# Mutating a minibinder against a MerR family regulator

The target is a bacterial MerR family transcriptional regulator.

Target sequence: MPILDDEPCLTIGVVHTKLGLHPQTIRHWEKLGLVRPHRVQNGTRVRMFSAKDLERISLIKRWMDELGVNLAGVEIMLRMHEQIEQLAEQSARERQALVDQYETEIRRLKDMLLRVQAERR

Starting binder, the first template: MTTEERAFELVDAFFRAVVAAVGDLVSDEDLRRARDEATKLGDVFERLERYFELVKEARERGQ

The predicted pose of the binder on its target:
């Protein structure tokens, strides 16, 4: 599969169509550092957005439209949201590692019980 | 402190930041109810979404 969630493959026009945001708004957010699309250079300066960029833009839109948070507040909320995502991902990895460890230990105990039972006979 | 506990503390801090940003539109009673409901959720992102919905509802009532 050549396309990943963070692969920049969407133009600003597609983002406008999908999310209903005016391209000028998206460019303004980029200037403020709230969104960082990849730029395809080879002779043009076309902004390319990933699916992850769309999720970020959607989140900003929700916070401003539905909660009335201004752009300064959005910047803080985005930073906190990213930290929450990082901690949640780390926690999931730690949980999976612990599960794998316990499954290995359970298997070892089952093998020990089978050997003990065989030796009694 | 576990990573999961740190994540939930940051979610609760995020909620407080949102409430501060929307100001007087959210009553103390609505905040208490929101916290009580949200802390029962065992998933970080479910708690975030629940906080969002509760603040949105409180803001709409205050207008």
């Amino acid at each position: 599969m050549p396309i990943l969630d963070d692969e920049p493959c969407l133009t600003i026009g597609v983002v406008h169509t999908k999310l209903g945001l005016h391209p000028q708004t998206i460019r303004h957010w980029e200037k403020l550092g709230l969104v960082r699309p990849h730029r395809v250079q080879n002779g043009t300066r076309v902004r390319m957005f990933s699916a992850k960029d769309l999720e970020r833009i959607s989140l900003i839109k929700r916070w401003m439209d539905e909660l009335g948070v201004n752009l300064a507040g959005v910047e803080i909320m985005l930073r906190m949201h990213e930290q929450i995502e990082q901690l949640a991902e780390q926690s999931a990895r730690e949980r999976q590692a612990l599960v794998d460890q316990y499954e290995t230990e359970i298997r070892r105990l089952k093998d020990m019980l089978l050997r003990v039972q065989a030796e009694r006979r | 402190m576990t990573t999961e506990e740190r994540a939930f503390e940051l979610v609760d801090a995020f909620f407080r930041a949102v409430v501060a940003a929307v100001g007087d539109l959210v009553s103390d009673e609505d905040l208490r109810r929101a916290r009580d409901e949200a802390t029962k959720l065992g998933d970080v992102f479910e708690r975030l979404e629940r906080y969002f919905e509760l603040v949105k509802e409180a803001r709409e009532r205050g207008q």

All structures and effects on binding described here are computed, not measured.

## R6Q, A7L, K56V and R59H

What happens when three positive residues are replaced and an alanine grows? The variant is predicted to impair binding severely. In the template, Arg6 and Ala7 touch target Leu87, Lys56 forms a salt bridge with target Glu66, and Arg59 hydrogen-bonds to the target backbone at Glu66 and Leu67. Losing those polar links may matter, but the variant cannot be placed reliably.

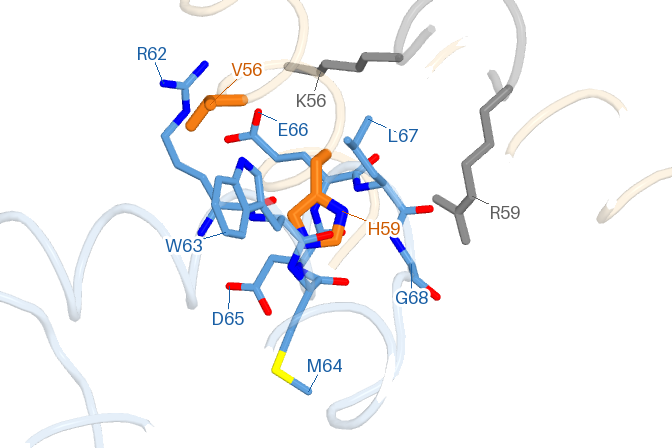
R59H and K56V on the template's pose, with old side chains gray, new ones orange and target residues, including Glu66 and Leu67, blue. These views use one predicted model apiece and draw its polar contacts as dashes; the text goes by what most predictions agree on, which may be fewer bonds.

## E4S

Can serine replace glutamate in helix 1? A large loss of binding is predicted. Binder Glu4 only grazes target Ser91 and Arg95, which hardly explains so much damage, though attraction to the arginine may contribute.

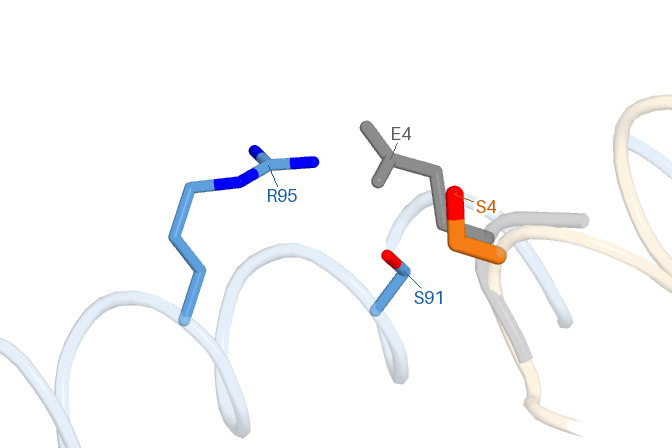
E4S near target Ser91 and Arg95.

## F52Y

What does an added hydroxyl do in helix 3? It is predicted to impair binding greatly. Binder Phe52 nestles among target Arg62, Trp63, Glu66 and Leu67. Tyrosine's placement is uncertain, but its hydroxyl may crowd this site or become buried without a partner.

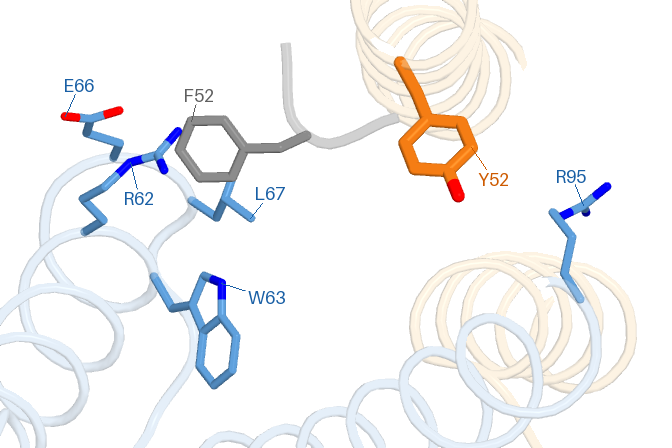
F52Y overlaid on the template's pose, beside target Arg62, Trp63, Glu66 and Leu67.

## L10F, F14L, F45W and F52Y

How does reshaping four hydrophobic residues turn out? Predicted binding falls steeply. Binder Leu10 and Phe14 originally share target Ile84, while binder Phe45 rests on target Glu85 and Ala88. F52Y was damaging alone, so the other mutations cannot be judged.

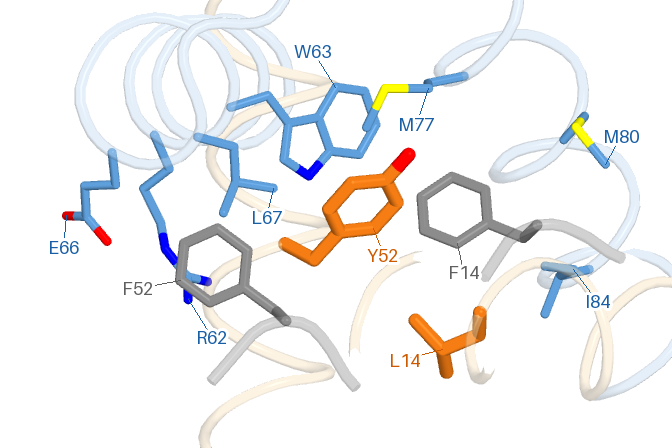
F52Y and F14L on the template's pose, near target Trp63, Leu67 and Met80.

## A17V, V22I, F45A and R59Y

What if two side chains grow, one ring disappears and another arrives? Together, they are predicted to impair binding sharply. Binder Ala17 and Val22 start beside target Met80 and Leu67, respectively. No dependable complex emerges, but losing the binder's Phe45 ring or Arg59 hydrogen bonds could be responsible.

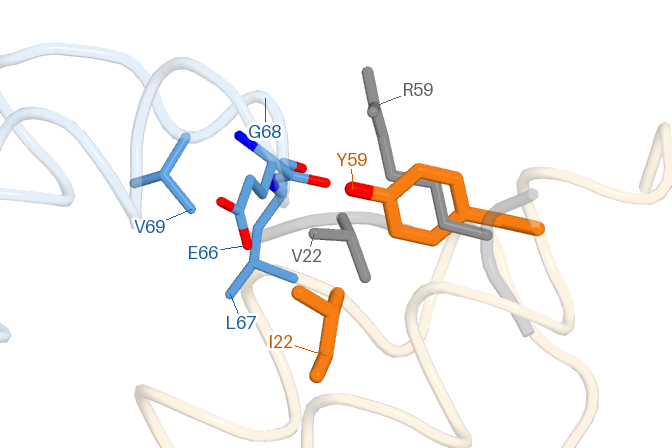
R59Y and V22I superimposed on the template, near target Glu66 through Val69.

## E4K

What does reversing a charge in helix 1 do? It is predicted to impair binding. Where binder Glu4 lightly touched target Arg95, Lys4 now brings two positive charges close together, suggesting repulsion. Serine fared worse still, so losing the acid probably matters too.

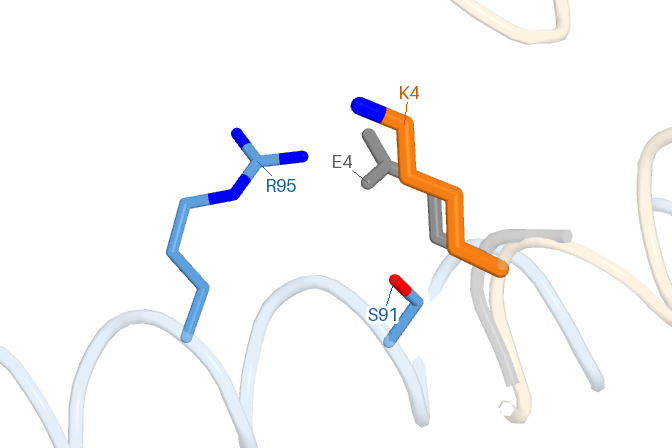
E4K beside target Ser91 and Arg95.

## F14Y, E49D, V55I and K56D

How do three conservative mutations and a charge reversal fare? Modelled binding is far weaker, with no trustworthy arrangement. The shorter Asp49 may miss Glu49's partner, target Arg62, while Asp56 could repel Lys56's partner, target Glu66. Binder Tyr14 also adds polarity at a hydrophobic contact.

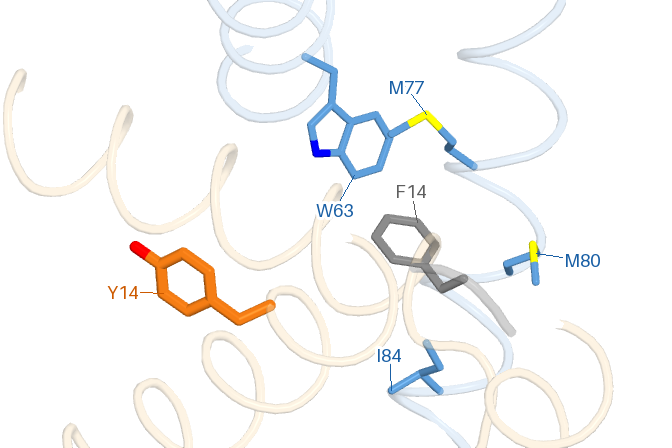
F14Y on the template's pose, among target Trp63, Met77, Met80 and Ile84.

## E4K, R6Y, A13L and V18L

Can helix 1 take lysine, tyrosine and two leucines? The combination is predicted to impair binding. In the template, Arg6 meets target Leu87 and Val18 meets target Met77. The new contacts are uncertain, and E4K alone already carried a penalty.

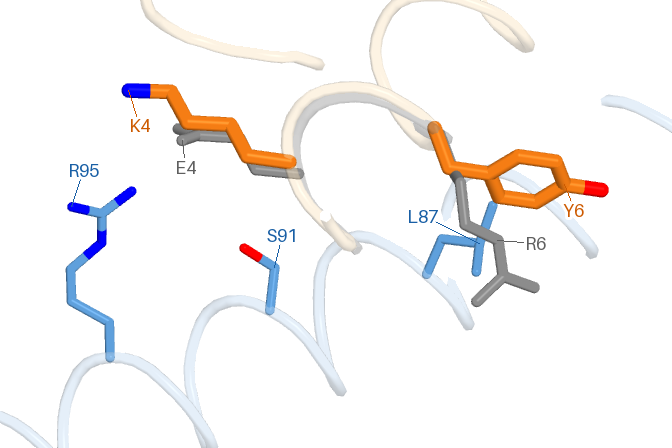
R6Y and E4K overlaid on the template, near target Leu87, Ser91 and Arg95.

## F14G

What follows from removing a helix 1 side chain entirely? Predicted binding drops drastically. Binder Phe14 spans target Trp63, Met77, Met80 and Ile84. Glycine probably leaves this hydrophobic patch unfilled, and its flexibility may also destabilize the helix.

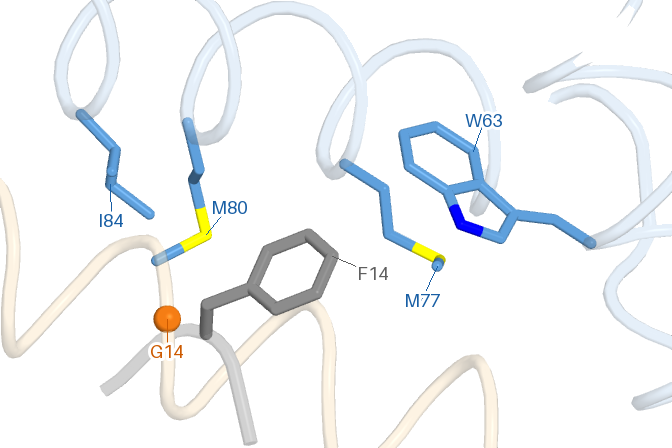
F14G on the template's pose, facing target Trp63, Met77, Met80 and Ile84.

## A13Q

Does a longer, polar residue suit binder position 13? Glutamine is predicted to impair binding heavily. Binder Ala13 merely brushes target Met80, and the variant has no reliable placement, so contacts leave this result unexplained.

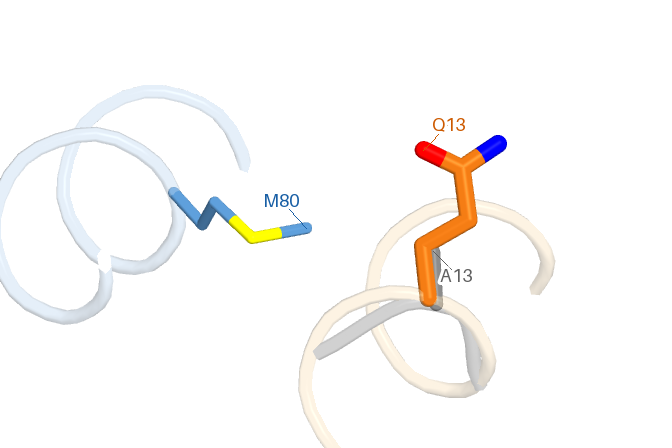
A13Q next to target Met80.

## A7L, L10I, F14Y and F45T

What about three mutations in helix 1 and one in helix 3? Much poorer binding is predicted. Binder Ala7, Leu10, Phe14 and Phe45 all line the target helix carrying Ile84 and Leu87. Altered shapes and added hydroxyls may spoil that fit, though no single cause is isolated.

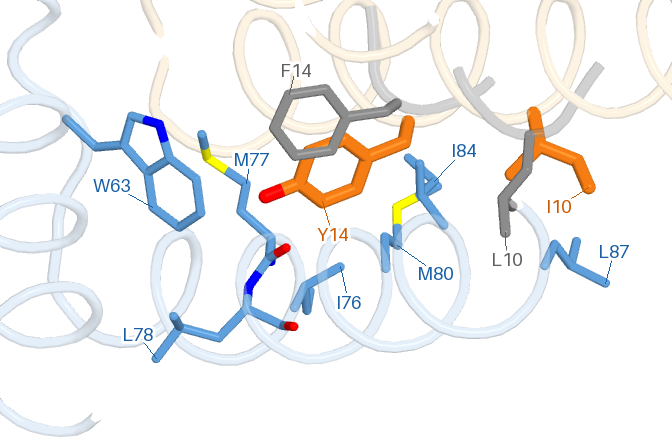
F14Y and L10I superimposed on the template, near target Trp63, Met80 and Ile84.

## A17V

How does this helix 1 mutation behave alone? It is predicted to improve binding, and the variant replaces the starting design as the template. Binder Ala17 scarcely reached target Met80, whereas Val17 sits against it. The two extra methyl groups probably fill a small hydrophobic gap. The earlier combination containing A17V concealed this benefit.

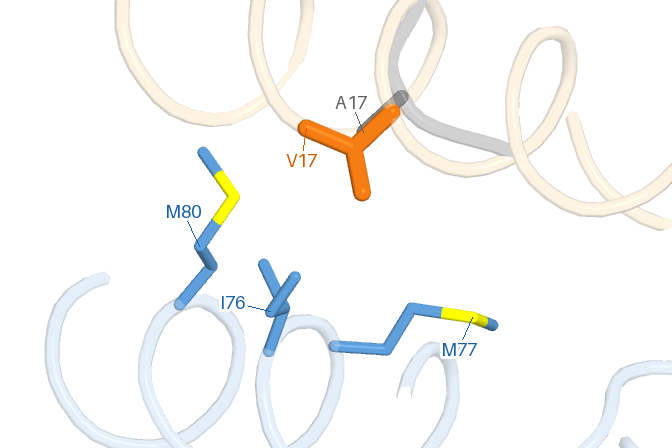
A17V with target Ile76, Met77 and Met80.

## K56M

Can methionine stand in for lysine in helix 3? This is predicted to impair binding severely. Binder Lys56 both lies against target Glu66 and forms a salt bridge with it. Methionine offers similar length without charge, so the salt bridge is the likely loss, although the new geometry is unresolved.

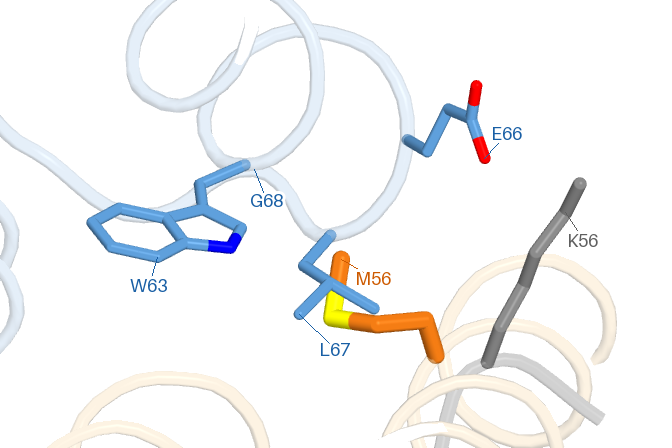
K56M on the template's pose, near target Glu66 and Leu67.

## R6L, A7F, F52M and E53D

What comes of mutating neighbouring pairs in helices 1 and 3? Computed binding deteriorates greatly. Template Arg6 and Ala7 meet target Leu87, while binder Glu53 has no consistent partner. In the variant, Phe7 might be too bulky, or Met52 a poor substitute for a flat ring, but no credible complex tests either idea.

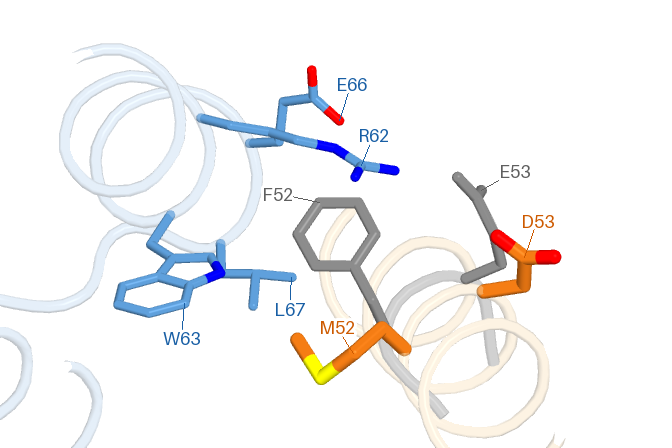
F52M and E53D overlaid on the template, beside target Arg62, Trp63, Glu66 and Leu67.

## V11A, A21L, S27T and T39A

What happens with mutations spread across helix 1, a loop and helix 2? They are predicted to improve binding, and all four enter the template. Binder Ala21 touched target Val69, whereas Leu21 reaches target Gly73 and Met77. Binder Ala11 gives up most of valine's contact with target Ile84, which binder Val44 now meets. Binder Val55 also regains its starting contact with target Leu67.

Binder positions 27 and 39 make no lasting target contact before or after. Leucine's greater hydrophobic reach is a plausible explanation, but the credit belongs to the group.

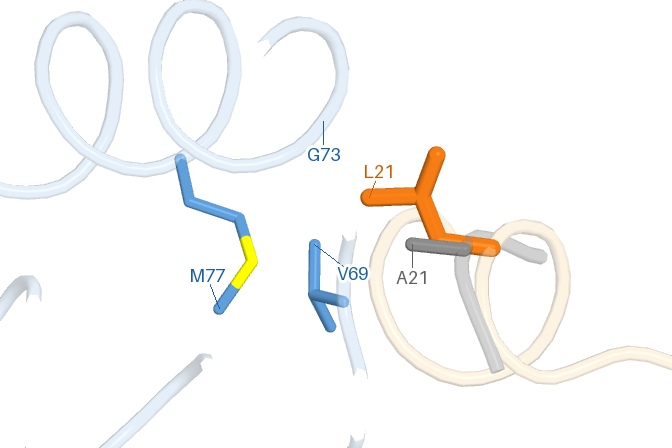
A21L with target Val69, Gly73 and Met77.

## A7Q, A11K, F14Y and E49Q

How does a more polar helix 1 fare alongside a neutral position 49? The variant is predicted to impair binding strongly, so the template stays. Its geometry is unclear, but it introduces polar groups where the template faces target Leu87, Ile84 and Met80. Binder Gln49 also lacks the charge that paired Glu49 with target Arg62.

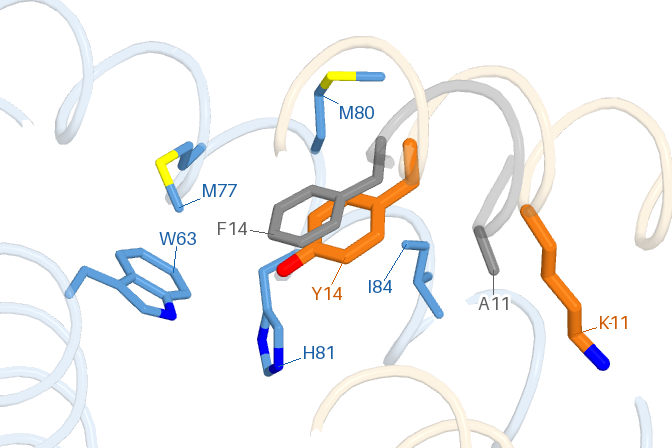
F14Y and A11K on the template's pose, near target Trp63, Met80, His81 and Ile84.

## The design with V11A, A17V, A21L, S27T and T39A

The best design carries these five mutations. It has a confidently modelled interface and is predicted to bind far better than the start.

Final sequence: MTTEERAFELADAFFRVVVALVGDLVTDEDLRRARDEAAKLGDVFERLERYFELVKEARERGQ

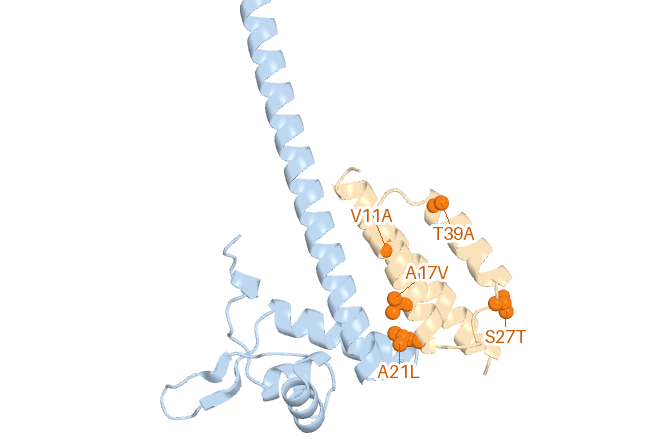
The final complex, with the target pale blue, the binder pale orange and mutated side chains as orange spheres.

## What this target wants from a binder

The predictions favor a hydrophobic face built from binder helices 1 and 3. Phe14 covers target Trp63, Met77, Met80 and Ile84, Phe52 fits beside target Trp63 and Leu67, and Phe45 meets target Glu85 and Ala88. Aliphatic binder residues complete the face: Leu10, Val44 and Leu48 at target Ile84, Val17 at target Met80, and Val18 and Leu21 at target Met77. Only Val17 has a predicted gain demonstrated in isolation.

Around this face, the models favor complementary charges. In the final complex, binder Glu4 pairs with target Arg95, binder Glu49 and Glu53 with target Arg62, and binder Lys56 with target Glu66. Binder Arg59 adds hydrogen bonds to the target backbone.

Predictions for single mutations argue against losing the binder's charges at 4 or 56, placing glutamine at 13 or glycine at 14, and adding a hydroxyl at 52. Every variant with Tyr14 also fares badly, though always alongside other mutations. The favored approach is to preserve the phenylalanines and charge pairs while adding modest hydrophobic bulk toward the target's methionines.